Side-chain substitutions in a minibinder directed at a DUF4286 family protein

The starting design was a 72-residue minibinder modelled against a DUF4286 family protein from an unclassified Dysgonomonas. All structures and binding effects described here were computed, and none was measured.

Target sequence: MFIYNTTFHIDDDILDDGLVFLKKVYIPQALVSGELYEARLSFIHHQHEESGSSFSLQFRTQSVEDLNNWAQTDGFILQQKMVELFGNKMTGFNTLLEEIDFYK

Starting binder sequence: RPQTYDFEFEVEGRRHRAQAWAADIGSDPRLELVDARRIDDRGTYLARFRLHYRDLDGRRQVKTLRAIFRLR

In silico complex, binder last:
Amino acid sequence: MFIYNTTFHIDDDILDDGLVFLKKVYIPQALVSGELYEARLSFIHHQHEESGSSFSLQFRTQSVEDLNNWAQTDGFILQQKMVELFGNKMTGFNTLLEEIDFYK
Amino acid sequence: RPQTYDFEFEVEGRRHRAQAWAADIGSDPRLELVDARRIDDRGTYLARFRLHYRDLDGRRQVKTLRAIFRLR
Repeated sequence: MFIYNTTFHIDDDILDDGLVFLKKVYIPQALVSGELYEARLSFIHHQHEESGSSFSLQFRTQSVEDLNNWAQTDGFILQQKMVELFGNKMTGFNTLLEEIDFYK
Repeated sequence: RPQTYDFEFEVEGRRHRAQAWAADIGSDPRLELVDARRIDDRGTYLARFRLHYRDLDGRRQVKTLRAIFRLR
């Protein structure tokens, strides 16, 4: 089991539009193929000094192969849409986590 | 077309892979780990990076990026 995390940094002047895009366009489209599921959007609190806001968007996926297939299809399209709408005012950082063990 | 760039970084002796992107990267993307700190009691980390690059006009740019990841 893997968690695909994207951290978005959204500049202040497009914050509301960026969040609307994530909630209404990105997440619904990302879930269509079933390769990613169980979306979770979270605000990242930080104390200090940098402008803009950061958000974590996490999905579960069964395998790296499923993630790669998604990234080459829906993921590519969604990233193109994001760049067309927001340019460099919205940037991102993707990480993949493998769940090994959980303690309740 | 937007470009994504693959990076490896290390936190607490463990290697991680990541992708970063910005719309105006022209050349020389480089990722600098600024700090990483534990944000819960379950081994979740918040890290701060600076993505350095030259934009499409050749000017140096620096973007602050954050990542959440879990060690364990």

The binder's second strand ran alongside a target strand, with backbone hydrogen bonds from Gln19 to target Asn94 and from Trp21 to target Gly92. Its fifth strand bonded to target Thr7 and Thr95. Binder Ala18, Ala20, Leu31, Phe49, Leu65 and Ala67 surrounded target Phe93, while other contacts reached the helix bearing target Gln79 and the loop bearing His46 and Glu50. Each variant was made from, and compared with, the best design up to that point, termed the reference.

1. Arg66→Tyr altered a fifth-strand residue of the binder that formed a salt bridge with target Glu50 and hydrogen bonds with His46 and Ser54. The complex was predicted to form more readily, and the variant became the reference. Tyrosine kept the backbone bond to target Thr7 and both lay against and bonded to His46, while binder Thr64 gained a hydrogen bond to Glu50. An aromatic ring beside the histidine apparently outweighed the lost salt bridge.

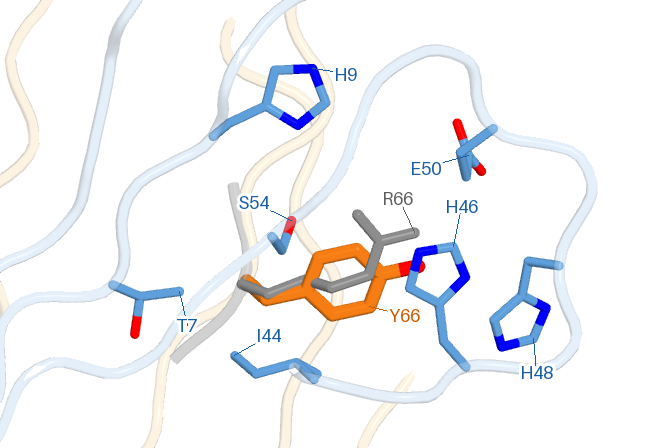
Arg66→Tyr near target Thr7, His46, Glu50 and Ser54, with the old side chain in gray, the new one in orange and target residues in blue. Only one of the repeated predictions is pictured each time, with dashes for its possible hydrogen bonds; the text follows the consensus of the predictions, so the two can differ.

2. Tyr66→Asp replaced the ring that now rested against target His46. With aspartate in place, the target was engaged less well in the model, and tyrosine was retained. No reliable binding arrangement emerged. Aspartate probably offered too little surface to His46 and, unlike arginine or tyrosine, brought a negative charge near target Glu50.

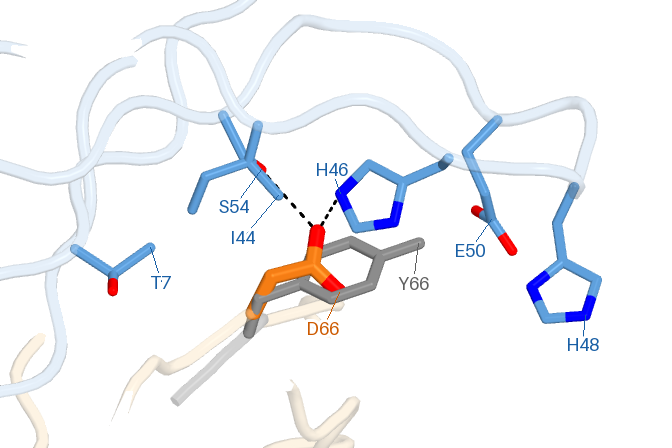
Tyr66→Asp near target His46, Glu50 and Ser54.

3. Leu65→Thr changed the neighbouring binder residue, which contacted target Thr91 and Phe93. Predicted affinity was lost as a result, and leucine stayed. The variant could not be placed on the target with confidence. A short, β-branched side chain may have been unable to replace the contacts of leucine.

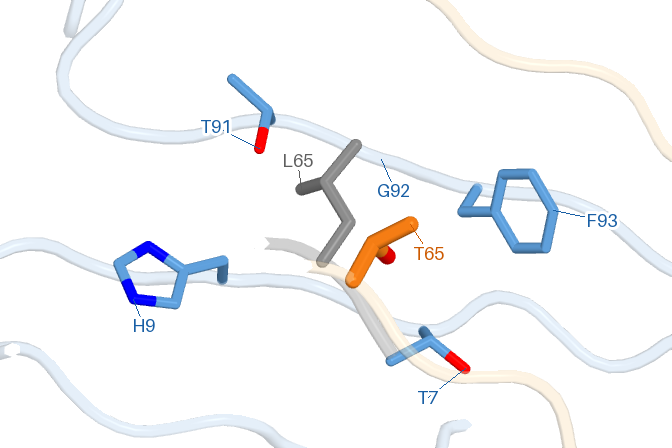
Leu65→Thr near target Thr91, Gly92 and Phe93.

4. Arg48→His/Leu65→Asn replaced the same leucine together with a fourth-strand arginine that formed a salt bridge with target Glu50. The pair probably left binding about as tight, and the reference was unchanged. The new histidine met the target's own His48. Asn65 touched target Thr7, His9 and Phe93 and hydrogen-bonded to Ser54 and the Thr7 backbone. These bonds may explain why asparagine was accommodated where threonine was not, although the effects of the two substitutions could not be separated.

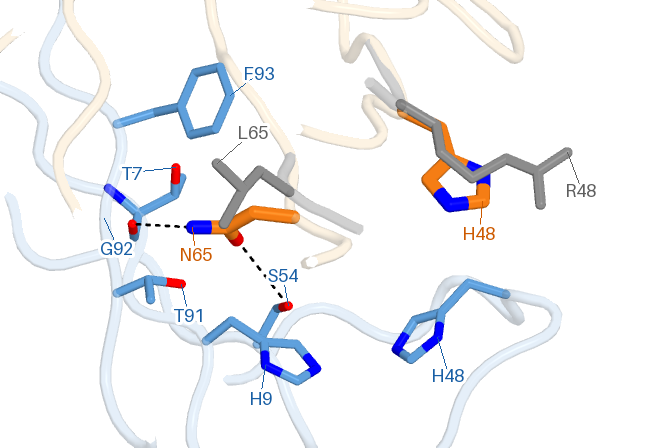
Arg48→His/Leu65→Asn near target Thr7, His9, His48, Ser54 and Phe93.

5. Arg70→Asn shortened a residue late in the binder's fifth strand that only grazed target Leu97 and Glu98. Calculations indicated that it was roughly neutral toward complex formation, and it was not adopted. Asparagine rested against Leu97, which suggested that one peripheral contact had simply replaced another.

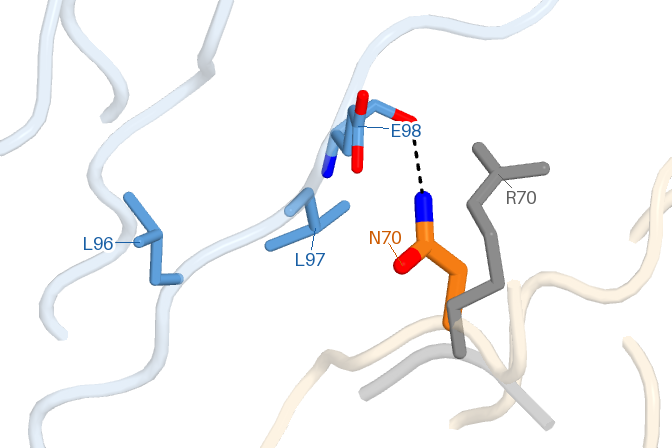
Arg70→Asn near target Leu97 and Glu98.

6. Lys63→Gln removed the charge from a fifth-strand residue that donated a hydrogen bond to the backbone of target Asn88. This form performed worse than the reference in the prediction and was set aside. Its position on the target was uncertain. Glutamine can also donate hydrogen bonds, so the reach or positive charge of lysine probably mattered, perhaps because target Asp11 lay nearby.

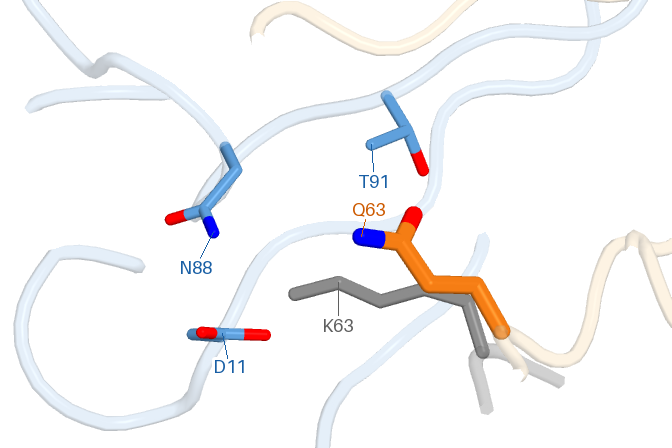
Lys63→Gln near target Asp11, Asn88 and Thr91.

7. Ala18→Gly deleted a methyl group on the binder's second strand that contacted target Phe93. The complex was predicted to form far more readily, and this variant became the reference. Glycine only brushed target Phe93, Asn94 and Thr95, but binder Phe9 now reached Phe93, while Leu65 lost contact with it. Binder Leu46 also met target His46, and Tyr66 exchanged its hydrogen bond to His46 for contact with Ser54. Removing the methyl group plausibly made room for the two phenylalanine rings to meet.

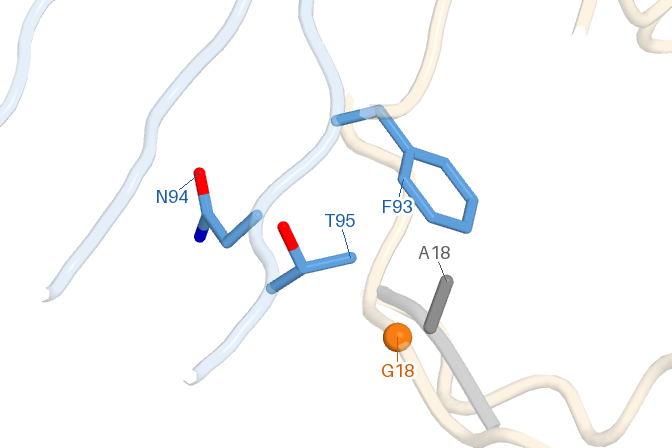
Ala18→Gly near target Phe93, Asn94 and Thr95.

8. Leu31→Gln placed an amide on the binder's third strand, where leucine had lain against target Phe93. The modelled engagement was far worse, and leucine was kept. Glutamine made no persistent contact with the target. The substitution probably removed part of the hydrophobic enclosure of Phe93 and left a polar group poorly suited to that environment.

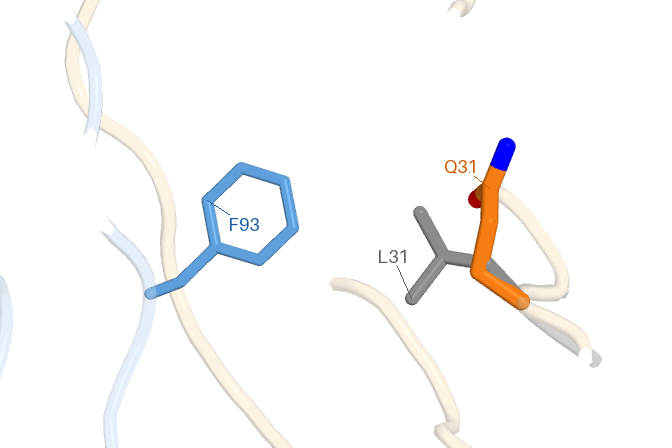
Leu31→Gln beside target Phe93.

9. Arg42→Lys exchanged basic residues in a binder loop that made only glancing contact with target Tyr103. Computed affinity was neither appreciably gained nor lost, and the reference stood. Lysine was similarly marginal, brushing target Phe102. Elsewhere, binder Arg48 bonded to target His48 and binder Leu46 left target His46. With charge conserved at the rim, there was presumably little at stake.

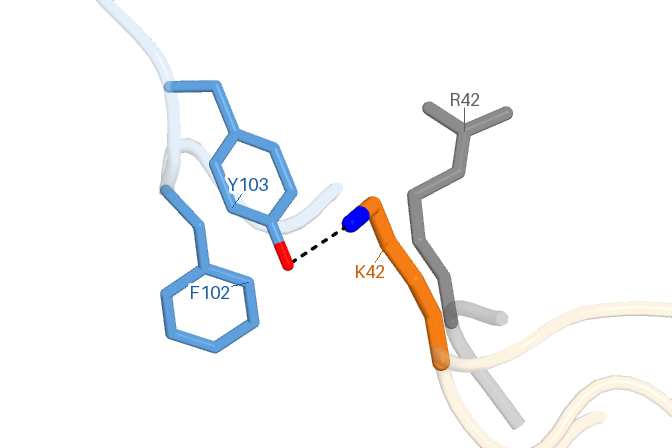
Arg42→Lys near target Phe102 and Tyr103.

10. Ala20→Glu introduced a longer, acidic side chain at a second-strand position facing target Phe93. It probably left the binder holding the target far less tightly, and was rejected. Glutamate still touched Phe93 and binder Leu65 regained contact with the ring, but binder Phe49 lost it, and Trp21 lost a hydrogen bond to target Asn94. The likely costs were crowding and the burial of a charge in a nonpolar cluster.

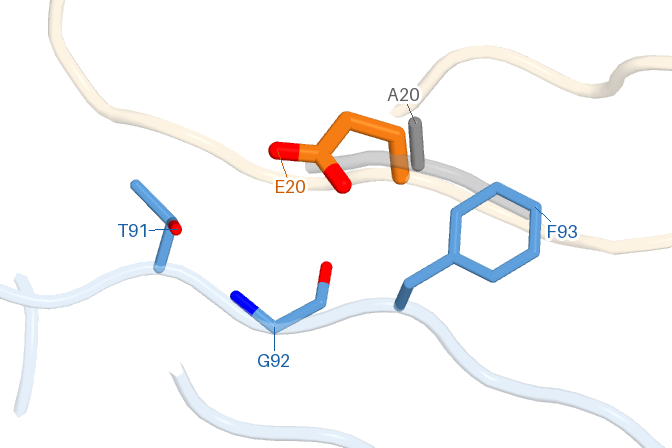
Ala20→Glu near target Thr91, Gly92 and Phe93.

11. Pro2→Val changed a residue near the binder's amino terminus that lay against Gln79 of the target helix. The calculations showed essentially no effect on complex formation, so proline remained. Valine contacted both Gln79 and Val83. Either small nonpolar residue seemed adequate at this edge.

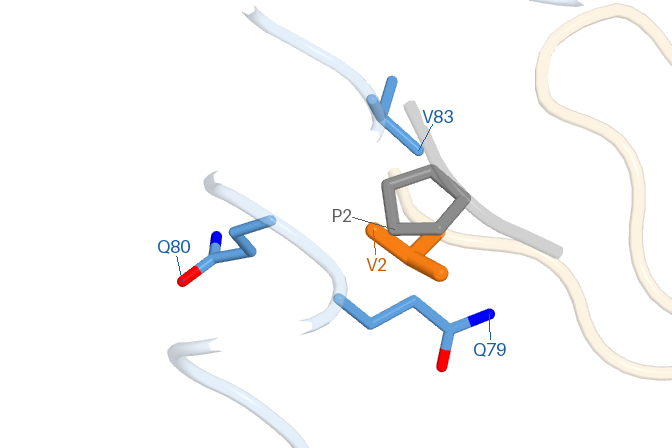
Pro2→Val near target Gln79, Gln80 and Val83.

12. Trp21→Phe reduced a second-strand ring that contacted target Phe8, Met82, Met90, Thr91 and Gly92, at a position also bonded to Asn94. This form was predicted to perform on a par with the reference and was not carried forward. Phenylalanine kept the backbone bond to Gly92 and lay against Gln79, Met82 and Val83, although the Asn94 bond disappeared, as did one between binder Gln19 and Asn94. Contact with the helix may have compensated, given that the strand pairing survived.

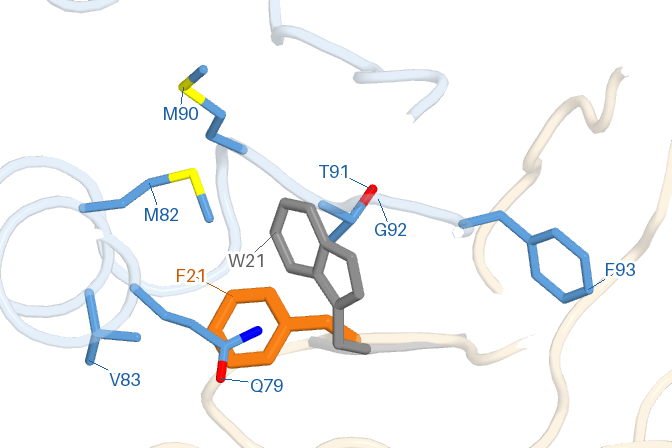
Trp21→Phe near target Gln79, Met82, Val83 and Gly92.

13. Ala22→Gln lengthened a binder loop residue that touched target Thr91. The complex was expected to form less readily, and alanine was retained. Glutamine nevertheless hydrogen-bonded to Thr91 and the Asn88 backbone, and binder Trp21 gained contacts with target Gln79 and Thr91. Against this, binder Gln19 lost a bond to target Asn94 and Lys63 lost contact with Thr91. The contacts did not clearly explain the result, though restraining a flexible side chain may have been costly.

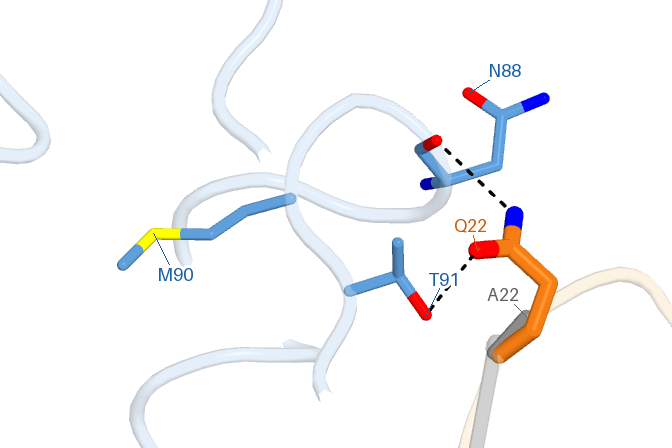
Ala22→Gln near target Asn88, Met90 and Thr91.

14. Ala67→Ser added a hydroxyl to a fifth-strand residue adjoining target Phe93. With serine in place, the target was engaged less well in the prediction, and the variant was dropped. Serine still touched Phe93 and bonded to Thr95, but its binder neighbours Tyr66 and Ile68 lost contact with target Ser54 and Asn5, respectively. The new bond apparently did not repay the added polarity beside the ring and the disturbance along the strand.

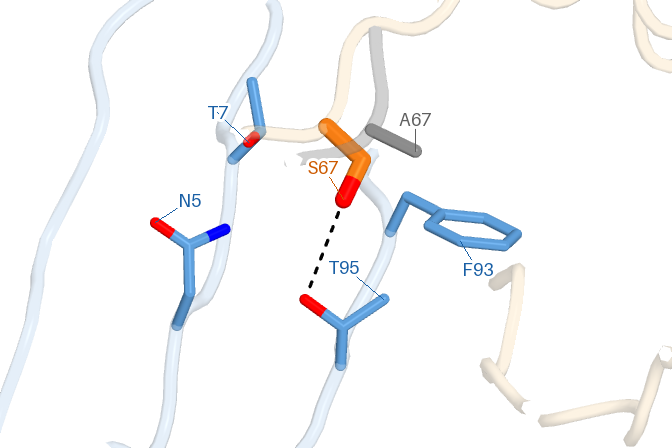
Ala67→Ser near target Asn5, Phe93 and Thr95.

15. Ala22→Asn/Thr64→Pro altered the loop alanine touching target Thr91 and a fifth-strand threonine lying against target Glu50. Predicted affinity was gained, and the variant became the reference. Asn22 bonded to Thr91 and the Asn88 backbone, and Pro64 contacted target His9 and Glu50. Binder Lys63 formed a salt bridge with target Asp11 and Leu65 returned to Phe93, while binder Arg50 lost a salt bridge with target Glu50. Asparagine may have made its bonds more economically than glutamine, or proline may have steadied Lys63 and Leu65, but neither substitution was tested alone.

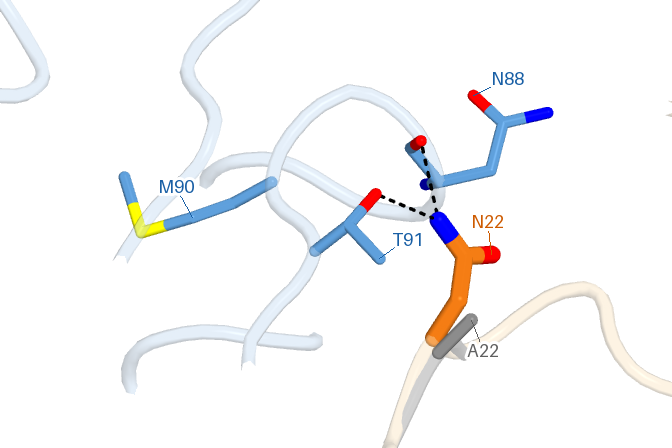
Ala22→Asn near target Asn88, Met90 and Thr91.

16. Asp24→Ser shortened a binder loop residue that touched and hydrogen-bonded to target Asn88. It probably left binding about as tight, and aspartate was kept. Serine retained the contact without the hydrogen bond, which suggested that this bond contributed little.

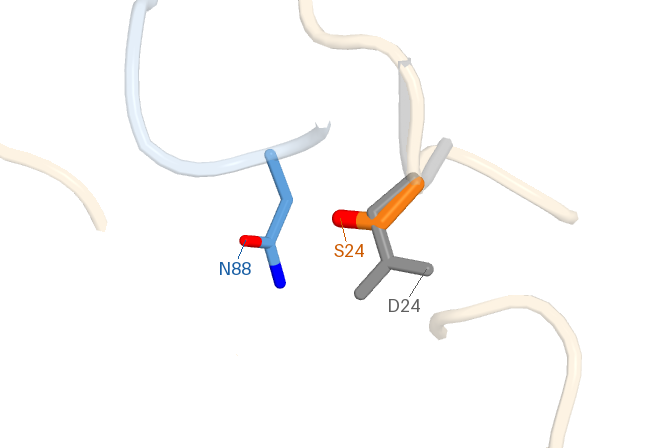
Asp24→Ser beside target Asn88.

The best design overall was therefore variant 15, which carried Ala18→Gly/Ala22→Asn/Thr64→Pro/Arg66→Tyr. It was predicted to bind far better than the starting design, and its interface was modelled with confidence.

Final binder sequence: RPQTYDFEFEVEGRRHRGQAWNADIGSDPRLELVDARRIDDRGTYLARFRLHYRDLDGRRQVKPLYAIFRLR

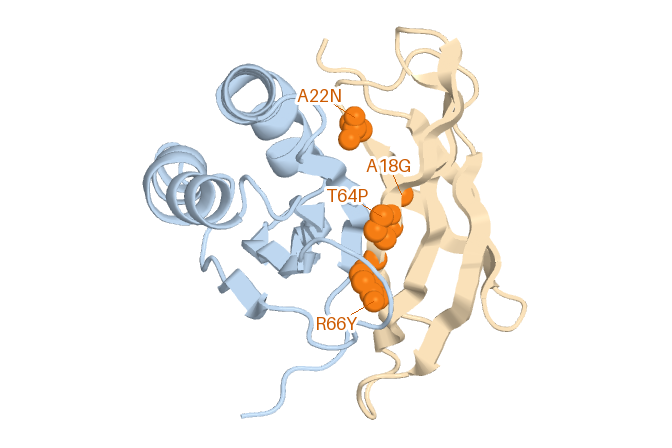
The whole final complex, with the target in pale blue, the binder in pale orange and side chains that differ from the start as orange spheres.

Taken together, the predictions favored a binder that enclosed target Phe93 in a closely fitted nonpolar pocket, supported by backbone bonds to target Gly92, Asn94, Thr7 and Thr95. The pocket was best served by glycine at binder position 18, alanine at 20 and 67, and leucine at 31, alongside Phe9 and Phe49. The polar or charged residues tried at 20, 31 and 67 were all disfavored. At 65, leucine was preferred to threonine, although asparagine was tolerated in combination with His48.

Around this core, the predictions favored tyrosine at binder position 66 against target His46, lysine at 63 between target Asp11 and Asn88, and the pairing of Asn22 with Pro64. Either tryptophan or phenylalanine served at 21, against target Met82, and positions 2, 24, 42 and 70 tolerated the replacements tried. The modelled results argued against aspartate at 66, glutamine at 22 or 63, and, more generally, adding a hydrogen bond at the expense of the surrounding fit.